Q: The target is a META domain-containing protein from Cytophagales.

Target sequence: MKRLFVPIIIAFLACCKPTAKTASVAHLENTYWKLSEMNGMPVITPADAKEVHIVLASADGEKQLRGFGGCNGLGGSYTLTGDKIKFTTISTKMFCESRMDVENFLTKVLTEADHYKITGETLELYEGGTFLAKFESVYLH

Starting minibinder: GMKQYEIYDPYLEMYFVVIMDADEDEFEDMIEDFYKEFGGDFKDDEEFLYKFARYIRRYKKRKA

Predicted structure:
Amino acid sequence: MKRLFVPIIIAFLACCKPTAKTASVAHLENTYWKLSEMNGMPVITPADAKEVHIVLASADGEKQLRGFGGCNGLGGSYTLTGDKIKFTTISTKMFCESRMDVENFLTKVLTEADHYKITGETLELYEGGTFLAKFESVYLH
Amino acid sequence: GMKQYEIYDPYLEMYFVVIMDADEDEFEDMIEDFYKEFGGDFKDDEEFLYKFARYIRRYKKRKA
């Protein structure tokens, strides 16, 4: 079996192109999903603040929703059949002046969602044919 | 359909909001059973959230 000699890999030419491994598609479960947008605008995490995120924690036959909505910690459970997903949520009930809008948004998304789609490292939640929310997996080096 | 409920835990002195597909009677029965199982002995809100989440899923399995 002959391999093509690739002199171009000498640093200066193709230095930053990912030679791929198969592009990984993030797993729905056990992935840290950062909320990336709200109403078409990026969700900004203030310095010193915790990111708005969810994890669908699957272990030992349990399917637990975990996360943070901006003001309150978030827990719950989910059901999963193929691309169909439904959430039950529980959270603390604290008010914070600066982030209730993103928390109310996430709560509404989790209440209404009925299926998901993953494209690469992006998770989308839908109600029927209607897009609700987009999350990005957080990749740590 | 999906309904919103509120729980007050007197030991933690905290309110919790639950959103789930249950009518009021089902939710009341579930909450009674939850407190019978755990006795209201929670260290903090994180433990409450964790135990309640596990309980909801098991309750729905038993009901099925």

A: All structures and outcomes here are computed predictions, unconfirmed by experiment.

Q: The first candidate is E6M. On the binder's first strand, E6 forms a salt bridge with target K93. Is the variant predicted to bind worse than the starting design?

A: Yes, it is worse, so the starting design remains the incumbent. M6 rests against K93 but cannot pair with its positive charge, which probably explains the drop. Binder R57 also loses a hydrogen bond to the backbone of target Y78.

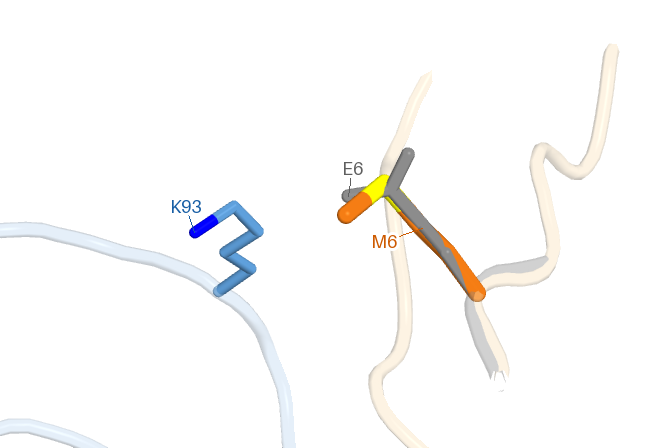
E6M beside target K93, with the old side chain gray, the new one orange and the target's residues blue. Here and below, any dashes link polar atoms that lie close in one sampled model; the text follows the consensus of the predictions, so the two can differ.

Q: V18N and D45H change a second-strand valine touching target I90 and a second-helix aspartate touching target T92. What is the consequence for binding?

A: Greatly reduced predicted binding, with no reliable placement on the target. A polar asparagine may suit the hydrophobic I90 poorly, but the histidine could also be responsible.

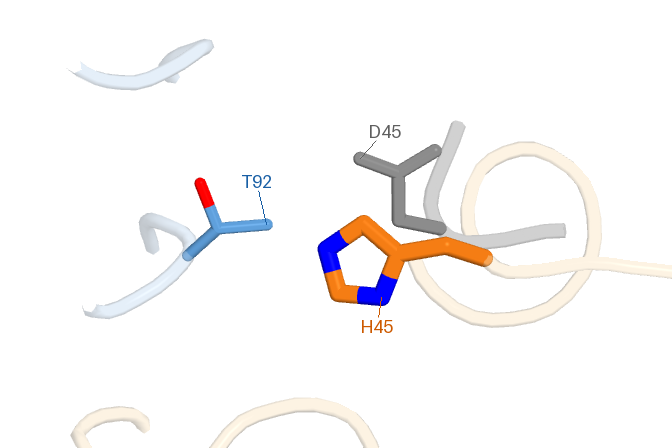
D45H near target T92, with the variant laid onto the earlier design's pose.

Q: In the binder's second helix, A53 sits against target G76, while K61 just grazes target G61. True or false: A53K with K61M binds about as well as the incumbent?

A: False; it is predicted to bind far worse, and its position on the target is uncertain. Alanine against glycine suggests a close fit with little room for lysine, though K61M may contribute.

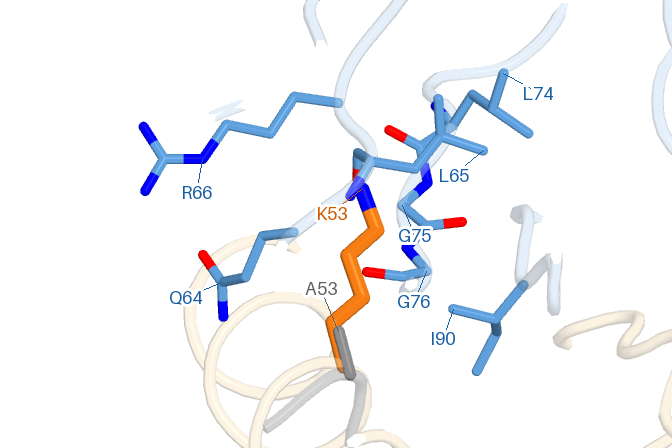
A53K overlaid on the earlier pose, near target Q64, R66, G75, G76 and I90.

Q: On the binder's second strand, F16 contacts target I90 and T92, and M20 contacts target T88. What happens with F16S and M20S?

A: Predicted binding deteriorates sharply, and no convincing complex emerges. Two small polar serines probably remove hydrophobic surface that the interface or the binder's fold needs. Their separate effects are unknown.

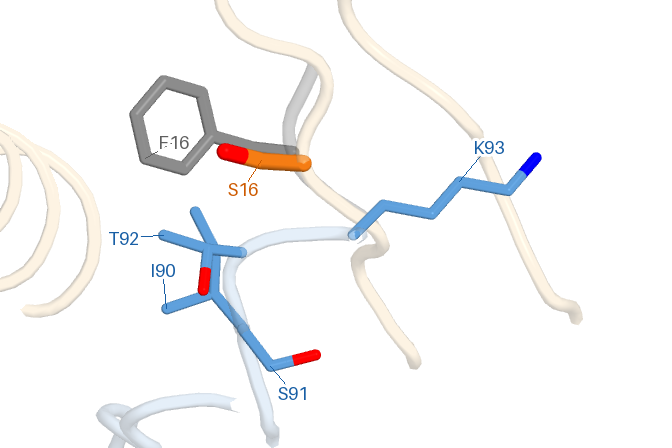
F16S with target I90, S91, T92 and K93.

Q: Binder I19 shares a backbone hydrogen bond with target T89 and touches T111, while binder A53 meets target G76. Is I19Y with A53H worse than the incumbent?

A: Yes, far worse in the prediction. Y19 keeps the backbone bond but shifts to target T107. H53 touches target K63, Q64 and G76, and hydrogen bonds to E62 and the G76 backbone. Meanwhile, binder R57 loses its contacts with target K63 and Y78. Either larger ring may disturb the fit more than the added contacts repay.

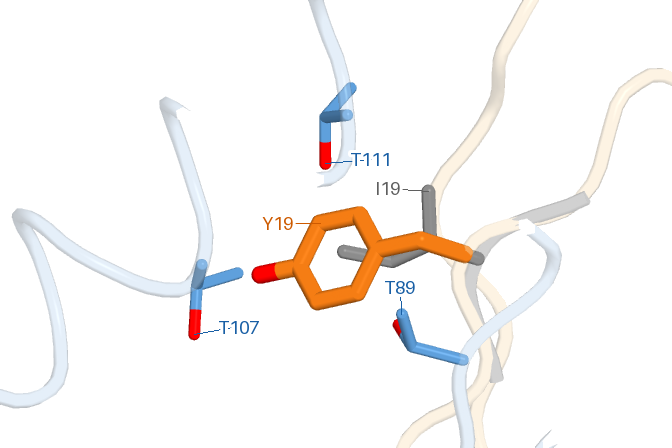
I19Y with target T89, T107 and T111.

Q: Binder F16 lies against target I90 and T92, and binder R57 touches target K63 and hydrogen bonds to the Y78 backbone. How would you summarise F16Q with R57E?

A: Much weaker predicted binding, without a dependable bound structure. Losing the aromatic ring beside I90 is a plausible cause, but this pair cannot separate that from the charge reversal.

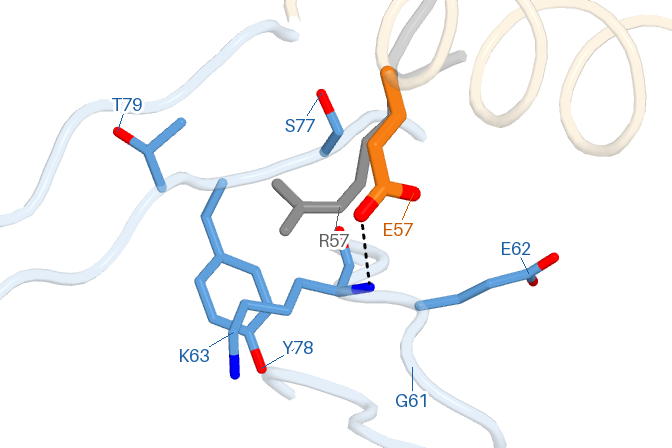
R57E with target G61, E62, K63, S77, Y78 and T79.

Q: L49, in the binder's second helix, contacts target G73, I90 and S91. The claim is that L49M and the incumbent bind about equally. True or false?

A: False; L49M is predicted to bind better and becomes the incumbent. M49 keeps I90 and S91 but leaves G73. Elsewhere, binder R57 gains contact with target S77, and binder F48 loses contact with I90. The flexible, unbranched methionine may let the helix settle more comfortably while keeping this patch hydrophobic.

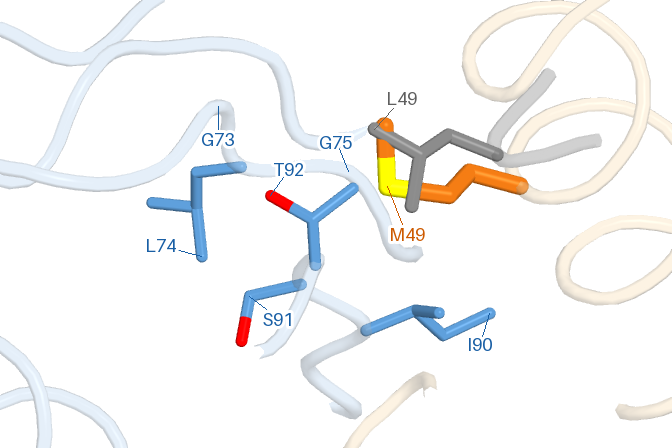
L49M among target G73, L74, G75, I90, S91 and T92.

Q: Y15, on the binder's second strand, touches target K93 and shares a backbone hydrogen bond with it. Binder R57 now meets target K63 and S77. What happens when Y15T and R57E join L49M?

A: Predicted binding stays level, so neither is kept. T15 preserves both K93 interactions. E57 touches target E62 and hydrogen bonds to the K63 backbone, and binder F48 regains target I90. Tolerance of R57E here points toward F16Q as the main cause of the earlier loss, although the backgrounds differ.

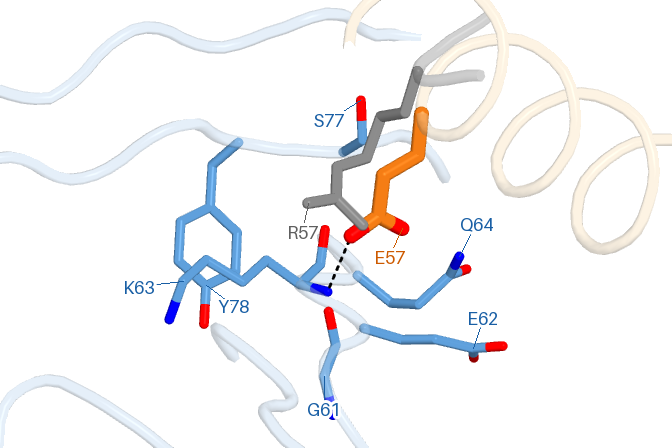
R57E with target G61, E62, K63, Q64, S77 and Y78.

Q: Y50, on the binder's second helix, leans on target Q64. Is Y50L worse than the incumbent?

A: No, it is predicted to be equivalent, and the incumbent stays. L50 still touches Q64, while binder R54 loses its salt bridge to target E62. Neither the aromatic ring nor that charge pair appears essential.

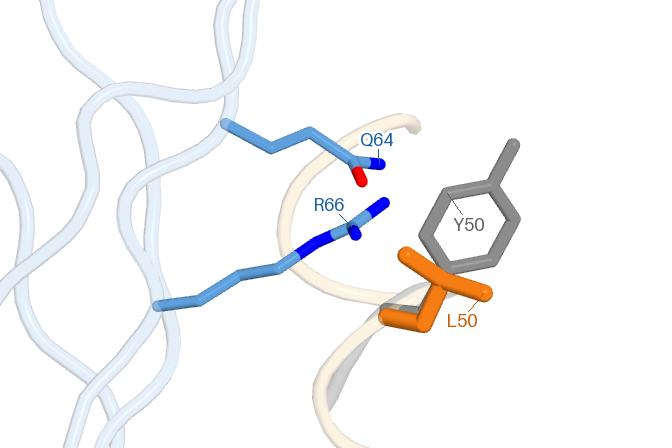
Y50L near target Q64 and R66.

Q: Y15T and R54K alter the binder tyrosine paired with target K93 and the helix arginine that touches target E62 and forms a salt bridge with it. What is the effect, in brief?

A: Essentially unaltered predicted binding, and neither mutation carries forward. T15 maintains the K93 contacts, as might be expected when the hydrogen bond uses backbone atoms. K54 touches E62 without the salt bridge, again suggesting that this bridge contributes little.

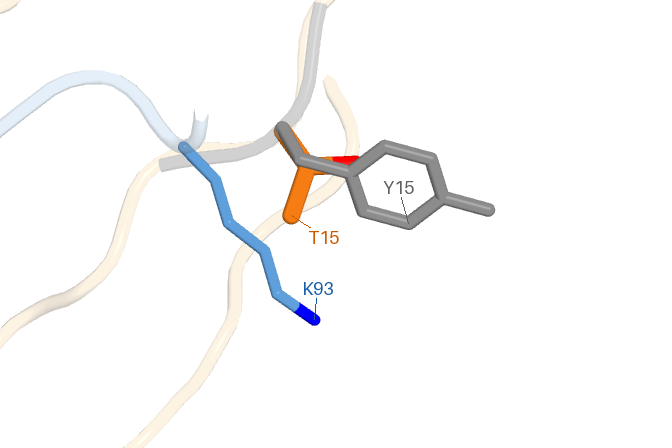
Y15T beside target K93.

Q: D41 lies in a binder loop and has no lasting contact with the target. True or false: D41E binds about as well as the incumbent?

A: True, the predictions are about equal, and D41 stays. E41 makes no consistent contact either, so lengthening the side chain while keeping its charge probably changes little at the interface.

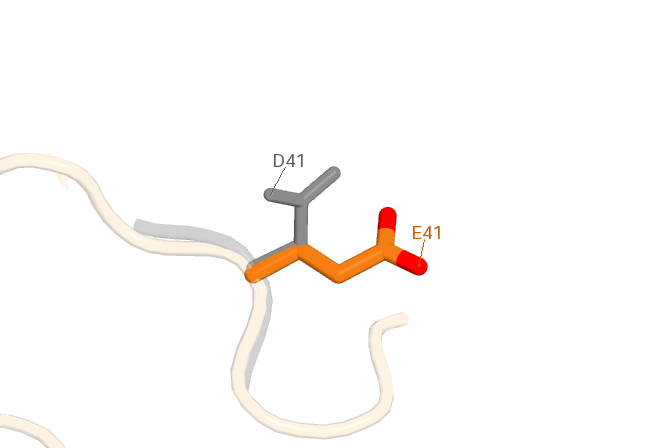
D41E, with no target residue close enough to draw.

Q: What happens when the binder carries Y50E, replacing the tyrosine against target Q64 with an acidic residue?

A: Binding is expected to stay level, leaving the incumbent in place. E50 hydrogen bonds to Q64 through its own backbone. With tyrosine, leucine and glutamate faring alike, this position seems to demand little of its side chain.

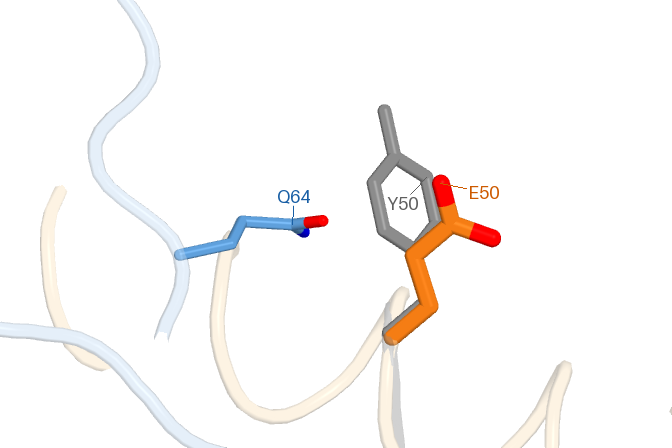
Y50E beside target Q64.

Q: Y59, in the binder's second helix, does not consistently reach the target. Does Y59W bind worse than the incumbent?

A: No, it is modelled as equivalent and is not adopted. W59 also lacks a stable contact, so the larger ring apparently adds nothing to the interface.

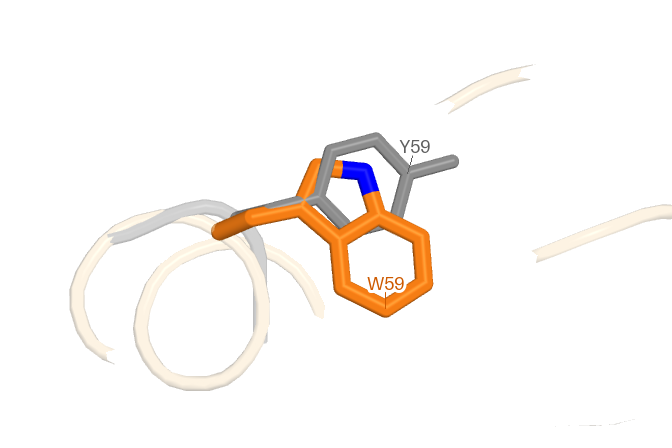
Y59W, with no target residue near enough to show.

Q: Y50E and F52L change binder helix residues that touch target Q64 and I90, respectively. How would you sum up this candidate?

A: Enhanced predicted binding, so both join L49M in the new incumbent. E50 makes its backbone hydrogen bond to Q64, and L52 still contacts I90. Because Y50E alone is neutral on the same background, F52L seems to supply the gain, by itself or in cooperation with E50. The smaller leucine may fit better beside I90, though the contacts alone do not explain the improvement.

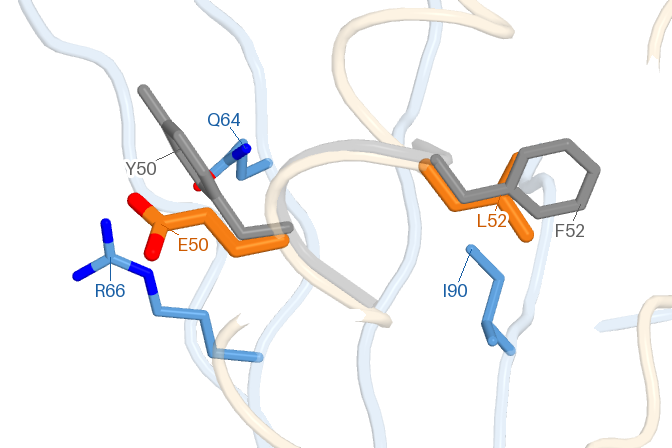
Y50E and F52L with target Q64, R66 and I90.

Q: Along the same binder helix, D45 meets target T92 and I56 meets target T88. The claim is that D45Y with I56H roughly matches the new incumbent. True or false?

A: False; predicted binding is far worse, and no trustworthy arrangement of the complex results. Tyrosine may crowd T92, or histidine may be a poor substitute for isoleucine's hydrophobic packing. Both candidates with a ring at position 45 fare badly, but each carries a second mutation.

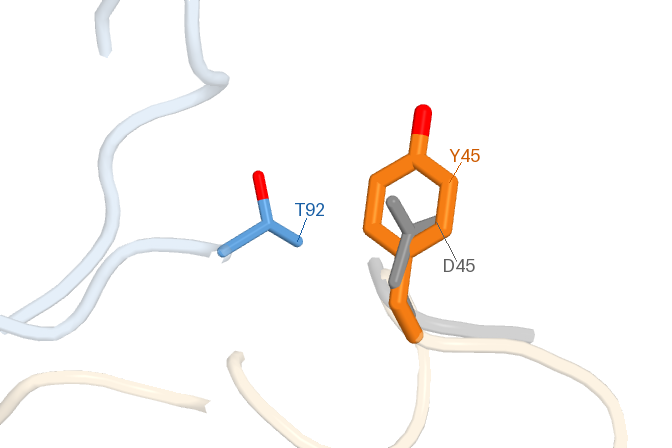
D45Y near target T92, superimposed on the earlier design's pose.

Q: I7, on the binder's first strand, has no persistent target contact. Binder R57 now hydrogen bonds to the backbone of target G61 and touches K63 and S77. What happens with I7V and R57E?

A: Predicted binding holds level, and the incumbent stands. V7 likewise has no regular partner. E57 touches and hydrogen bonds to S77, while binder K60 gains a hydrogen bond to target T88. These new polar contacts may compensate for those the arginine provides.

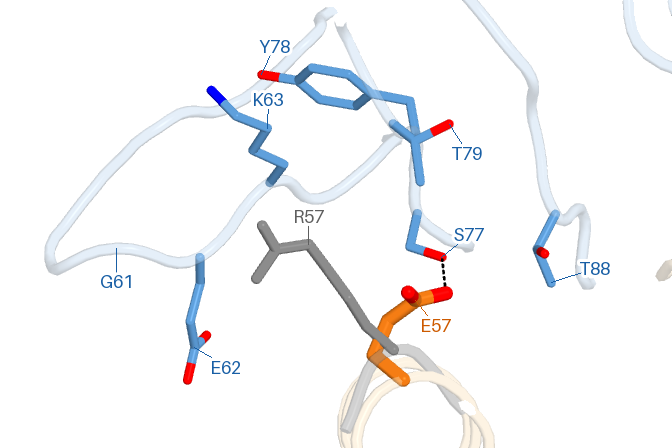
R57E near target G61, K63, S77 and T88.

Q: In this incumbent, R54 rests against target E62 without a salt bridge. Is R54K alone worse?

A: No, its computed binding is equivalent, and R54 is retained. K54 touches target E62 and Q64. Either long, positively charged side chain seems adequate here.

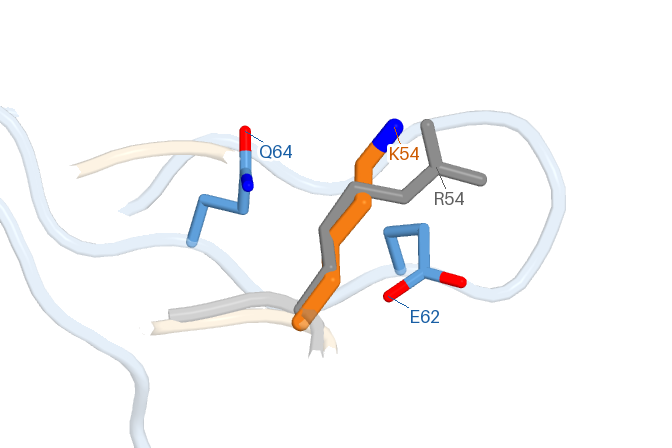
R54K with target E62 and Q64.

Q: Binder Y15 still lies against target K93, with their backbones hydrogen bonded. What is the consequence of Y15T alone?

A: Predicted binding is about unchanged, so Y15 stays. T15 keeps both interactions. Threonine suits strands well, and all three candidates carrying it suggest that backbone pairing matters more here than the tyrosine ring.

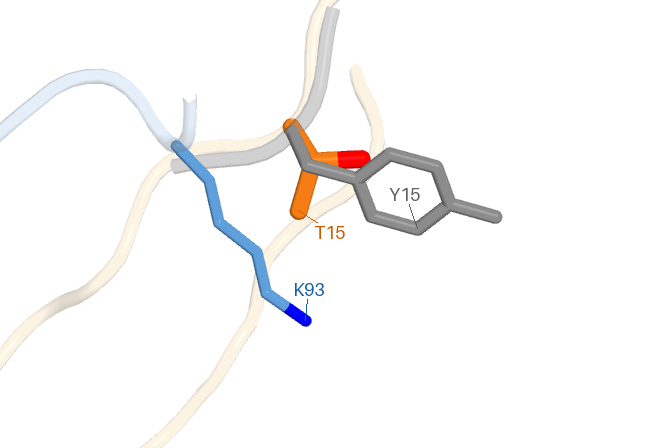
Y15T next to target K93.

Q: Which design is best overall?

A: The one carrying L49M, Y50E and F52L. It is predicted to bind far better than the starting design, with a confidently modelled interface.

Final sequence: GMKQYEIYDPYLEMYFVVIMDADEDEFEDMIEDFYKEFGGDFKDDEEFMEKLARYIRRYKKRKA

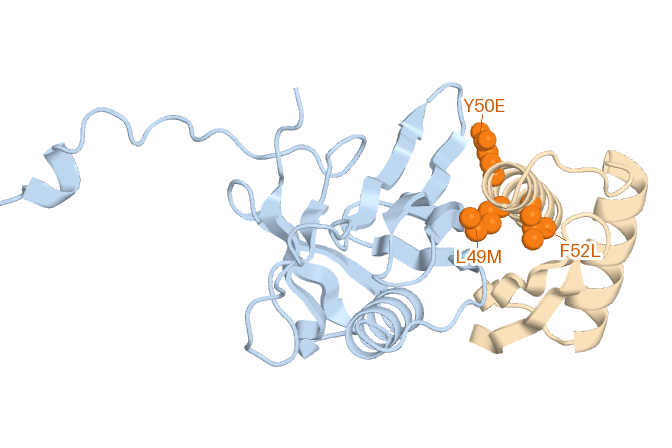
The whole final complex, with the target pale blue, the binder pale orange and the side chains changed by L49M, Y50E and F52L as orange spheres.

Q: What does this target want from a binder?

A: The predictions favor a strand paired with the target's own, with binder positions 15, 17 and 19 making backbone hydrogen bonds to target K93, S91 and T89. Beside it, they favor a hydrophobic cluster around target I90, built from binder F16, V18, M49 and L52. Shape seems to matter there, with methionine preferred to leucine at 49, and leucine to phenylalanine at 52, at least alongside E50. Glutamate at binder position 6, pairing with target K93, is favored over methionine.

The best model also keeps a small A53 against target G76, hydrophobic M20 and I56 against target T88, and D45 against target T92. Binder positions 15, 50, 54 and 57 appear more forgiving, and the conservative mutations away from the interface offer no predicted gain.

The predictions argue against polar replacements at binder positions 16, 18, 20 and 56, and against bulkier side chains at 19, 45 and 53. Those warnings come from paired mutations, so each is less certain for an individual position than for the pair.